# Designing an antibody Fv against a Shewanella ABM domain-containing protein

The target is an ABM domain-containing protein from Shewanella: MGQLWINAGLVTEAGLDTDEVRLALHTLAASTVKEAGCIKFEVLQHQDNPSRFTLWEHWVSSDALSAHFEAEHTLAYLARNLTKVTYIENLTMVTNEEK

The starting Fv, with heavy (HC) and light (LC) chains each numbered sequentially: VH: QVQLQESGPGLVAPSQSLSITCTVSGFSLTDYGVNWVRQPPGKGLEWLGMIYSDGSTKYNSALKSRLSISKDNSKSQVFLKMNSLHTDDTARYYCAREWIMVFDYWGQGTTVTVSS VL: DIVLTQSPASLSASVGETVTITCRASGNVYQLLAWYQQKQGKSPQLLVYYANNLADGVPSRFSGSGSGTQYSLKINSLQPDDFGSYYCQHLAKPRTFGGGTKLEIK

Co-folded model of the target and the binder:
Amino acid sequence: MGQLWINAGLVTEAGLDTDEVRLALHTLAASTVKEAGCIKFEVLQHQDNPSRFTLWEHWVSSDALSAHFEAEHTLAYLARNLTKVTYIENLTMVTNEEK
Amino acid sequence: QVQLQESGPGLVAPSQSLSITCTVSGFSLTDYGVNWVRQPPGKGLEWLGMIYSDGSTKYNSALKSRLSISKDNSKSQVFLKMNSLHTDDTARYYCAREWIMVFDYWGQGTTVTVSS
Amino acid sequence: DIVLTQSPASLSASVGETVTITCRASGNVYQLLAWYQQKQGKSPQLLVYYANNLADGVPSRFSGSGSGTQYSLKINSLQPDDFGSYYCQHLAKPRTFGGGTKLEIK
Repeated sequence: MGQLWINAGLVTEAGLDTDEVRLALHTLAASTVKEAGCIKFEVLQHQDNPSRFTLWEHWVSSDALSAHFEAEHTLAYLARNLTKVTYIENLTMVTNEEK
Repeated sequence: QVQLQESGPGLVAPSQSLSITCTVSGFSLTDYGVNWVRQPPGKGLEWLGMIYSDGSTKYNSALKSRLSISKDNSKSQVFLKMNSLHTDDTARYYCAREWIMVFDYWGQGTTVTVSS
Repeated sequence: DIVLTQSPASLSASVGETVTITCRASGNVYQLLAWYQQKQGKSPQLLVYYANNLADGVPSRFSGSGSGTQYSLKINSLQPDDFGSYYCQHLAKPRTFGGGTKLEIK
């Protein structure tokens, strides 16, 4: 199948304004969902620790994810050093179909 | 469990071609890309190229004119071909599974010696 | 193309010491950088991905850090099993490795 389901954690770098990070992540998501290989890219903020964010991502392939990390909007976000990645998990959709 | 295993010719003469097969198990080549890396004796790691899950390829620009990577999804095999061998191509050749741009599982490697 | 320069090329340290290995990139790699460990006669193994995330099964005494062009791998409380070579790798175009750092245990 080749599709990727990704759950990623981000944490705000020390001393930064969480509201600025929220806005930057919103902008990143708005650009990312326009990528041809992006099925889903959602940013959620943790209620118990607002400095932490979770990304919920769905990509058509590993190639699509690689293209995302080379995209100008992604590189522009990364260059701001607003967050660091705390985890990335590759997931599989749970289905009723056994065989 | 994820495994990769390389199989190659051992000894090859200069100017000839190298063919190495990477046989994988525990995952599907339609789900993950595979990378090729070599290591000359006593030296560091050099990325050669890769094949994505969809069959597209990417190569080290310095070697691109001599490299070809292909696969057979049904046989769980990835193939590396390198033309016009030099003695400098003597190395241990690895294949590695790609997960989100990192190489999370590696084969044991196969040594290829290019000598007349 | 991005060039990764590791330092030191080799170092010796005693069990229990803390060591730091560095990786300098010729251009910004945006934390798209991994670290691999290669024990003598063995294949490389992933230690750290995206600059600061430990791969599954890697002891917490390993840590990665850095941004921009400067990255580090730190090993606290060095153990005998940590002997080997360490490589950094740029994860995007092109996928290049650093020259390696050989860690010897006194």

All structures and binding outcomes here are computed from a model of the interface, and none is measured.

## 1. HC Ile100

With leucine in place of HC Ile100, the binder is predicted to bind about as well as the starting design, which remains the template. Isoleucine rests against target Leu65, whereas leucine meets target Leu4 and Asn90 and makes a backbone hydrogen bond to Ser62. The two isomers seem to offer different contacts of similar worth.

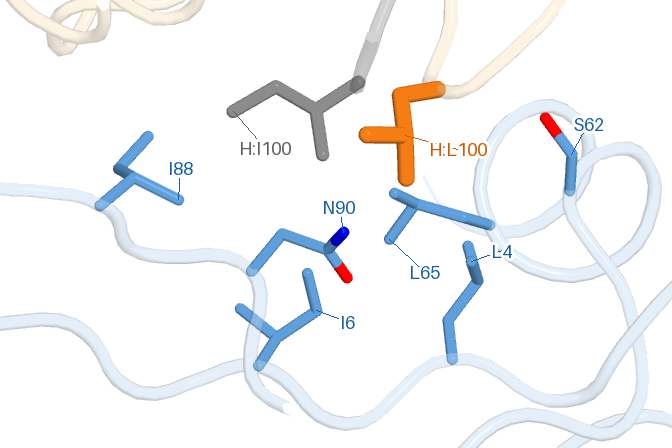
Leucine (orange) in place of HC Ile100 (gray), with target residues including Leu4, Ser62, Leu65 and Asn90 in blue. Throughout, dashed lines are the polar contacts of just the one model drawn; the text counts only contacts that most of the models share.

## 2. HC Ser53 and Met101

The variant with tyrosine in place of HC Ser53 and lysine in place of HC Met101 is predicted to bind far more weakly than the template. The serine only grazes target Asp63, while the methionine lies against target Ser66 and Phe69. The variant has no reliable modelled pose. A charge beside the target's aromatic ring could be costly, as could the tyrosine's bulk.

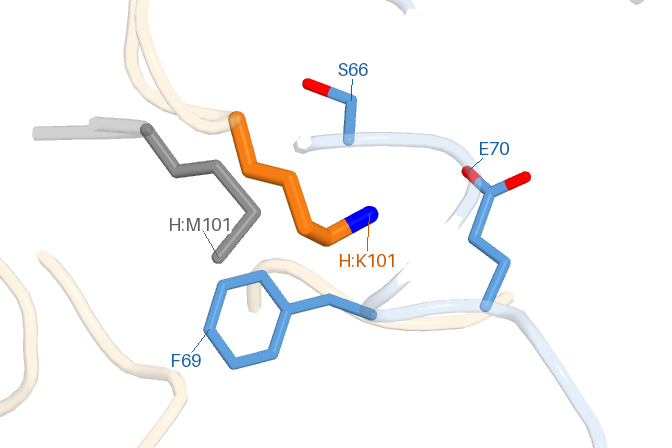
Lysine in place of HC Met101, with target Ser66, Phe69 and Glu70.

## 3. HC Gly33, LC Tyr30 and Arg95

If tyrosine replaces HC Gly33, threonine LC Tyr30 and tyrosine LC Arg95, the template is expected to be much the better binder. Of the original residues, only LC Tyr30 makes a firm contact, with target Leu78. The variant cannot be placed with confidence, so the cause stays open.

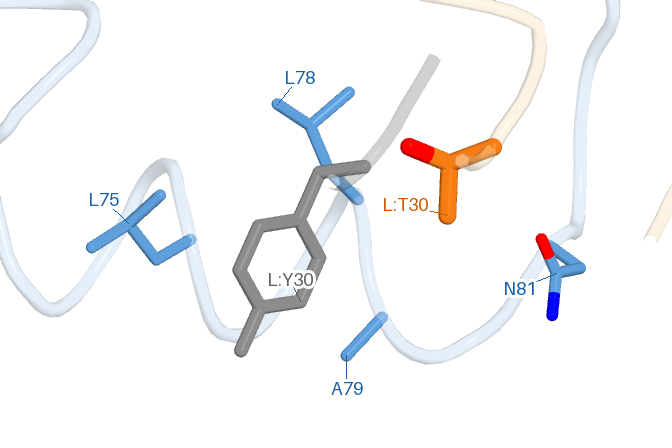
Threonine in place of LC Tyr30, with target Leu75, Leu78, Ala79 and Asn81.

## 4. HC Gly33

With glutamine in place of HC Gly33, the binder is predicted to bind far more avidly, and this variant becomes the template. Glycine has no lasting contact, but glutamine hydrogen-bonds to target Asp63, Ser66 and the backbone of Ser62. Its amide both donates and accepts hydrogen bonds, which probably suits this polar stretch of helix.

The pose also shifts. The backbones of HC Asp31 and Asp54 gain hydrogen bonds to target Ser62 and Asp63 respectively, while HC Lys58 loses its salt bridge to target Glu70.

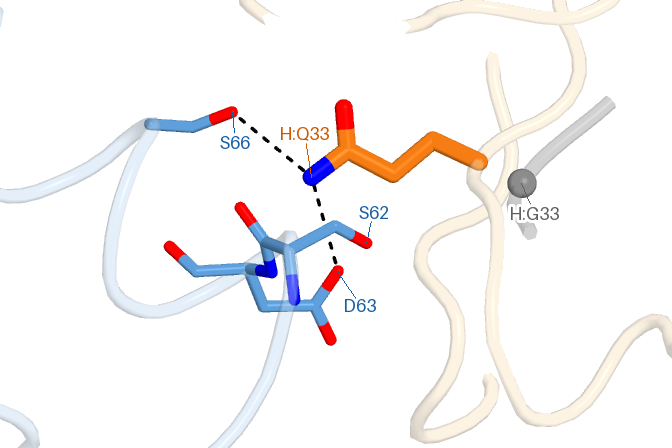
Glutamine in place of HC Gly33, with target Ser62, Asp63 and Ser66.

## 5. HC Lys58, LC Tyr30 and Gln31

The variant with arginine in place of HC Lys58, leucine in place of LC Tyr30 and lysine in place of LC Gln31 is predicted to bind tighter. All three substitutions enter the template.

Where the glutamine only brushes the surface, LC Lys31 forms a salt bridge with target Glu13 and a hydrogen bond to Asn81. LC Leu30 keeps the tyrosine's contacts with target Leu78 and Ala79, and HC Arg58 just reaches target Glu70. The new charge pair is a plausible source of the gain, though no variant isolates it.

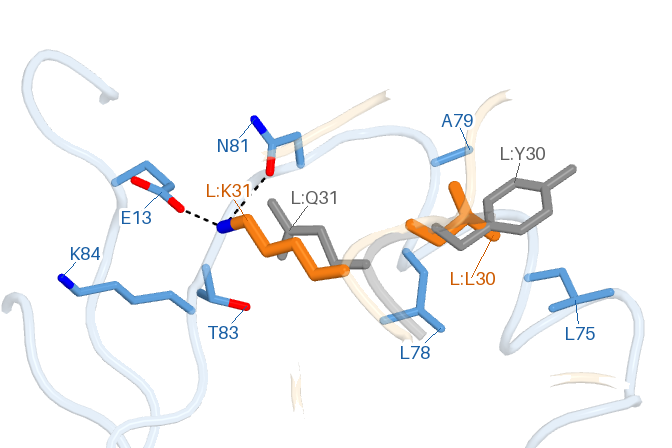
Leucine and lysine in place of LC Tyr30 and Gln31, with target Glu13, Leu78, Ala79 and Asn81.

## 6. HC Asp54

If histidine goes in place of HC Asp54, the variant is expected to roughly match the template, which is kept. Histidine removes a negative charge near target Asp63 and adds packing and a hydrogen bond there. However, LC Lys93 loses a salt bridge to target Glu70, and the changes may cancel.

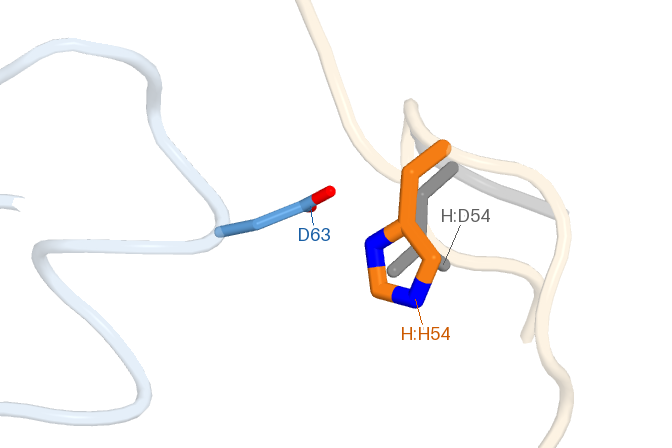
Histidine in place of HC Asp54, with target Asp63.

## 7. HC Met101 and LC Leu32

With isoleucine in place of both HC Met101 and LC Leu32, predicted binding is less avid. HC Ile101 still meets target Phe69 and adds Ser66, but LC Ile32 largely loses the leucine's hold on target Phe69 and Leu78. Branching nearer the backbone may fit this hydrophobic patch poorly, although either substitution could be responsible.

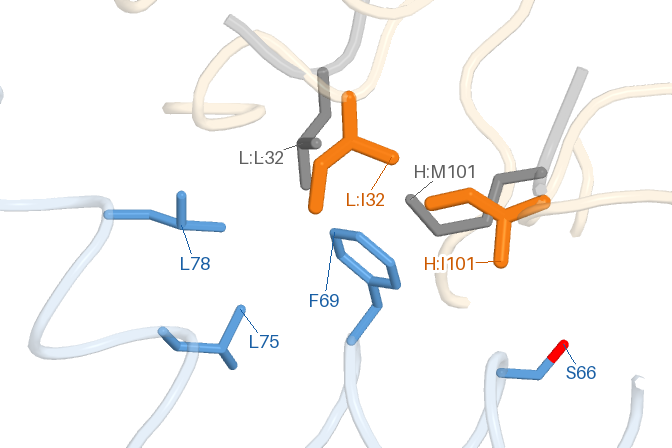
Isoleucine in place of LC Leu32 and HC Met101, with target Ser66, Phe69, Leu75 and Leu78.

## 8. HC Asp31 and Tyr52, LC Leu30

Against the template, the variant with leucine in place of HC Asp31, glutamine in place of HC Tyr52 and glycine in place of LC Leu30 is computed to bind far more weakly. The aspartate contacts target Gly2 and Ser62, the tyrosine covers target Asp63, and LC Leu30 meets target Leu78 and Ala79. No dependable pose emerges, perhaps because packing is removed from both chains at once.

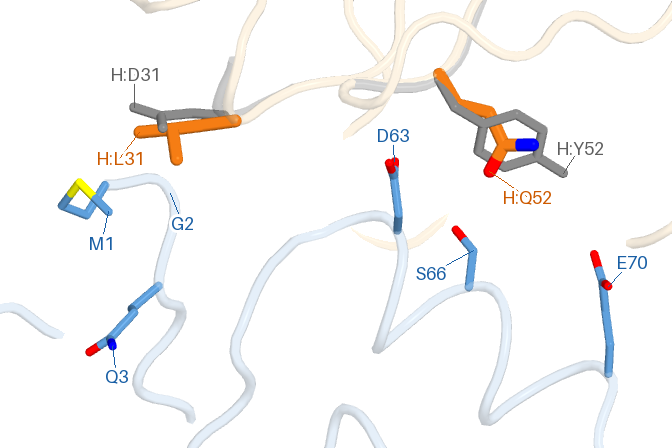
Leucine and glutamine in place of HC Asp31 and Tyr52, laid onto the template's pose, with target Gly2, Asp63 and Ser66.

## 9. HC Asp31

If arginine goes in place of HC Asp31, the template is predicted to stay the better binder. Arginine keeps the contacts with target Gly2 and Ser62, reaches Leu4 and hydrogen-bonds to the backbone of Gln3. These added contacts do not explain the decline.

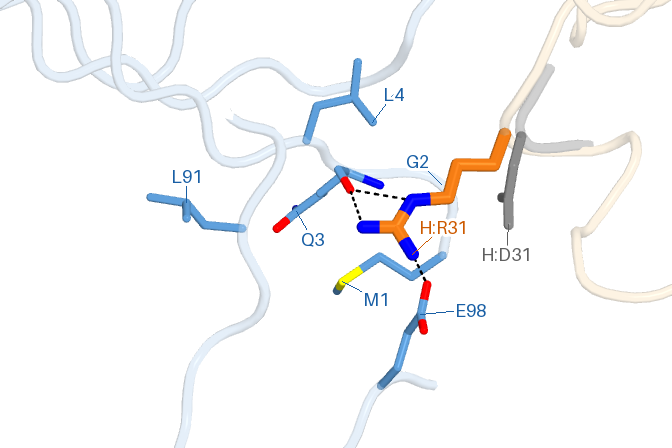
Arginine in place of HC Asp31, with target Met1, Gly2, Gln3 and Leu4.

## 10. LC Tyr50

With tryptophan in place of LC Tyr50, the binder is expected to bind less avidly. Tyrosine sits on target strand residues Val85 and Ile88, while tryptophan leaves Val85 and spreads over Ile6, Ile88, Glu89 and Asn90. The pose moves, and despite new contacts elsewhere, HC Asp31 and Asp54 lose their backbone hydrogen bonds to the target. Accommodating the larger ring may disturb the HC's fit.

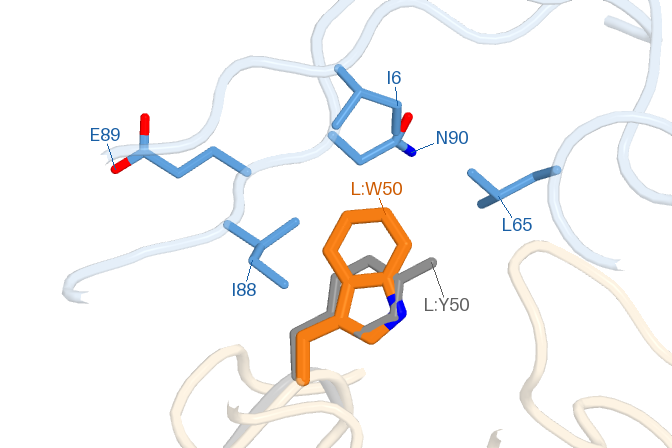
Tryptophan in place of LC Tyr50, with the template laid onto the new pose beside target Ile6, Ile88, Glu89 and Asn90.

## 11. HC Asp31, Tyr32 and Ser53

The variant with arginine in place of both HC Asp31 and Tyr32, and asparagine in place of HC Ser53, is predicted to bind far more weakly than the template. The aspartate's backbone bonds to target Ser62, the tyrosine hardly engages, and the serine hydrogen-bonds to target Asp63. This polar network may be disrupted, but there is no trustworthy pose to confirm it.

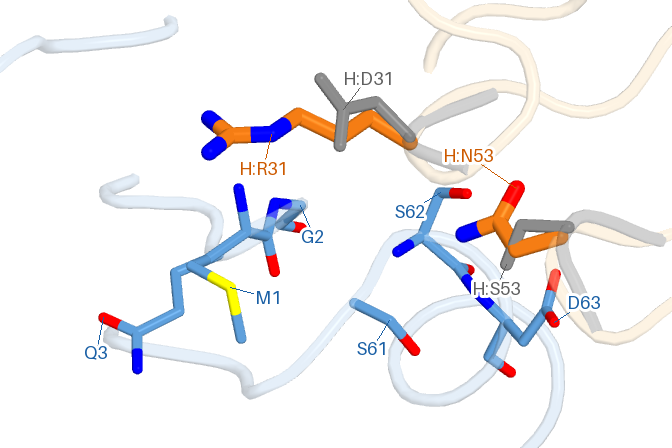
Arginine and asparagine in place of HC Asp31 and Ser53, laid onto the template's pose, with target Gly2, Ser62 and Asp63.

## 12. LC Asn53

If valine goes in place of LC Asn53, the template is predicted to be outperformed, so valine is carried forward. Asparagine hydrogen-bonds to the backbone of target Val85, whereas valine packs against that residue. LC Lys31 gains a hydrogen bond to the backbone of target Thr83, while LC Lys93 loses its salt bridge. Nonpolar contact appears to suit this part of the strand.

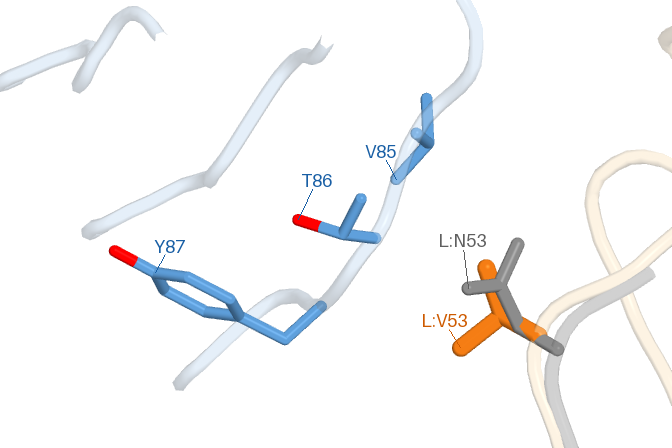
Valine in place of LC Asn53, with target Val85, Thr86 and Tyr87.

## 13. HC Gln33, Ser53 and Trp99

With leucine in place of HC Gln33, tyrosine in place of HC Ser53 and serine in place of HC Trp99, modelled binding is far less avid. The pose is uncertain, but each substitution is suspect. Leucine cannot make glutamine's side-chain hydrogen bonds, tyrosine may crowd target Asp63, and serine is probably too small to cover target Ile88 and Asn90 as tryptophan does.

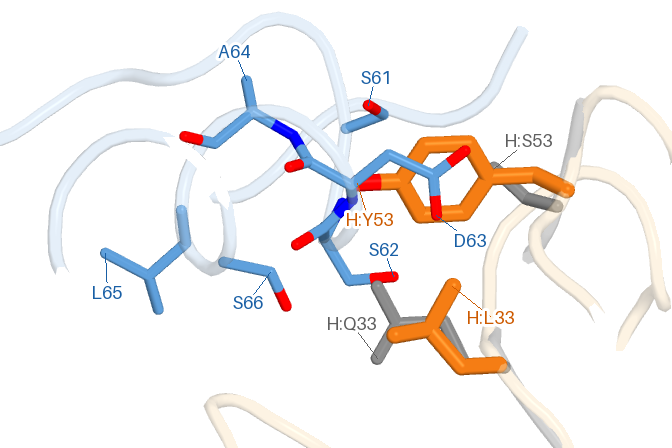
Leucine and tyrosine in place of HC Gln33 and Ser53, laid onto the template's pose, with target Ser62, Asp63 and Ser66.

## 14. HC Ser53 and Asp54

The variant with threonine in place of HC Ser53 and asparagine in place of HC Asp54 is predicted to bind tighter and becomes the template. Threonine keeps serine's hydrogen bonds to target Asp63 and adds packing. Asparagine preserves the backbone bond to that residue while removing a like charge, and LC Lys93 regains its salt bridge to target Glu70. Charge relief alone may not suffice, since histidine at HC position 54 brings no predicted gain.

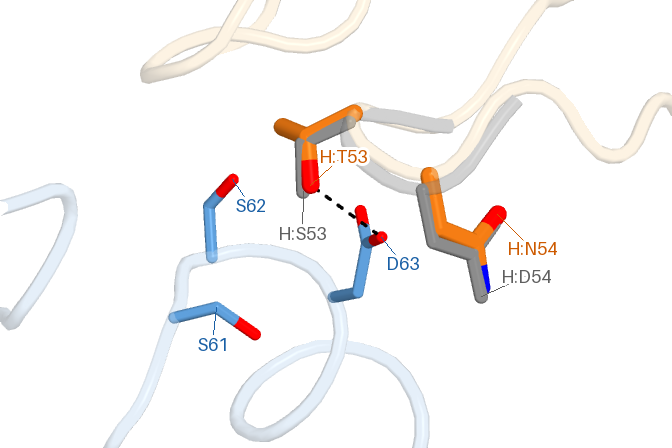
Threonine and asparagine in place of HC Ser53 and Asp54, with target Ser61, Ser62 and Asp63.

## 15. HC Tyr52

If phenylalanine goes in place of HC Tyr52, predicted binding about matches the template, which keeps its tyrosine. Either ring lies against target Asp63, suggesting that the hydroxyl adds little. LC contacts with target Leu75 and Glu70 disappear without evident cost.

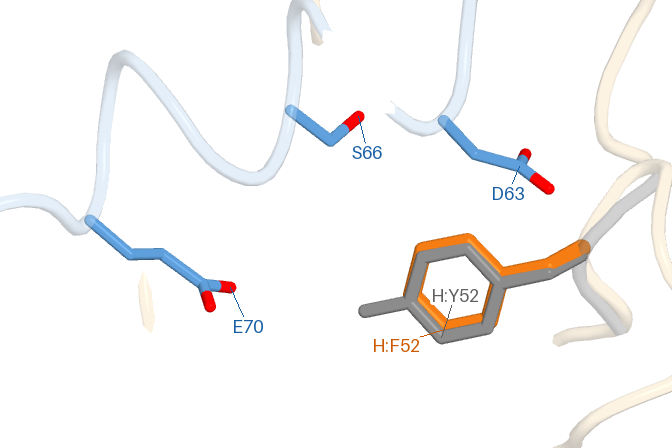
Phenylalanine in place of HC Tyr52, with target Asp63, Ser66 and Glu70.

## 16. HC Ile100, LC Leu30 and Asn52

With phenylalanine in place of HC Ile100, proline in place of LC Leu30 and serine in place of LC Asn52, the binder is expected to bind less avidly. Phenylalanine adds target Ile6 and Phe69 to the contacts with Leu65 and Ile88. Proline, however, gives up target Leu75 and Ala79, and serine loses the packing against target Lys84 and the hydrogen bond to Val85's backbone. The LC losses may outweigh any benefit from the ring.

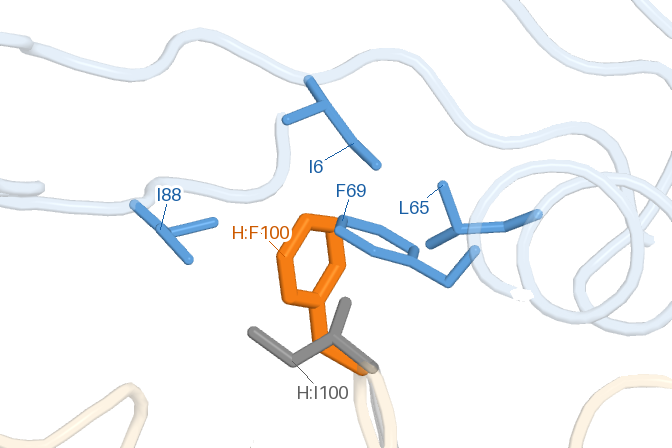
Phenylalanine in place of HC Ile100, with target Ile6, Leu65, Phe69 and Ile88.

## 17. LC Val53

Against the template, the variant with aspartate in place of LC Val53 is computed to bind more weakly. Aspartate still touches target Val85, but LC Lys31 loses its hydrogen bond to the backbone of target Thr83. A carboxylate is costly to strip of water and probably makes a poor neighbour for the target's valine.

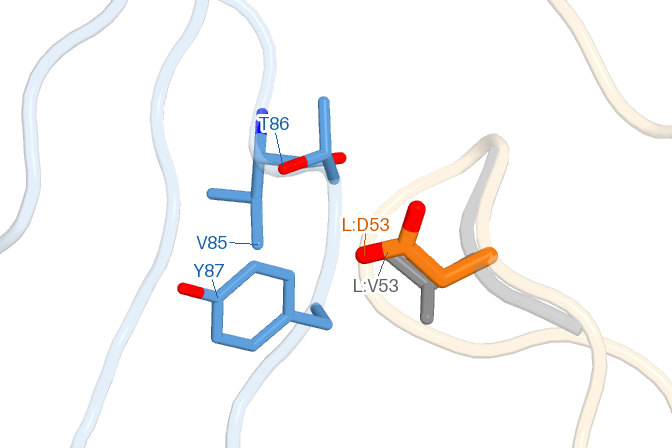
Aspartate in place of LC Val53, with target Val85, Thr86 and Tyr87.

## The final design and what the predictions favor

Variant 14 is the best overall, with far stronger predicted binding than the start. It carries HC Gln33, Thr53, Asn54 and Arg58, and LC Leu30, Lys31 and Val53.

Final sequence: VH: QVQLQESGPGLVAPSQSLSITCTVSGFSLTDYQVNWVRQPPGKGLEWLGMIYTNGSTRYNSALKSRLSISKDNSKSQVFLKMNSLHTDDTARYYCAREWIMVFDYWGQGTTVTVSS VL: DIVLTQSPASLSASVGETVTITCRASGNVLKLLAWYQQKQGKSPQLLVYYANVLADGVPSRFSGSGSGTQYSLKINSLQPDDFGSYYCQHLAKPRTFGGGTKLEIK

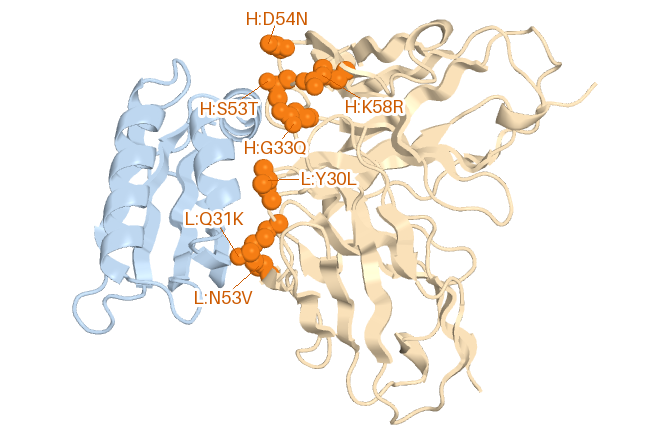
The final complex, with the target pale blue, the binder pale orange and side chains that differ from the start as orange spheres.

At target Ser62, Asp63 and Ser66, the predictions favor neutral hydrogen-bonding partners. HC Gln33 gives the largest gain from a single substitution, and HC Thr53 and Asn54 help as a pair, beside an aromatic ring at HC position 52.

On the target's hydrophobic surface, they favor well-fitted nonpolar side chains. HC Ile100 and Met101 and LC Leu30 and Leu32 cover the helical patch around target Leu65, Phe69 and Leu78. HC Trp99 and LC Tyr50 and Val53 cover the strand surface around target Val85 and Ile88, where LC Asn52 bonds to the target's backbone. Positive charge appears to suit target Glu13, met by LC Lys31. HC Arg58 and LC Lys93 pair with target Glu70, although salt bridges there do not track the outcomes.

The predictions disfavor arginine at HC position 31, tryptophan at LC position 50 and aspartate at LC position 53. Combinations that strip established packing or hydrogen bonds also fare poorly, and extra contacts alone do not ensure better predicted binding.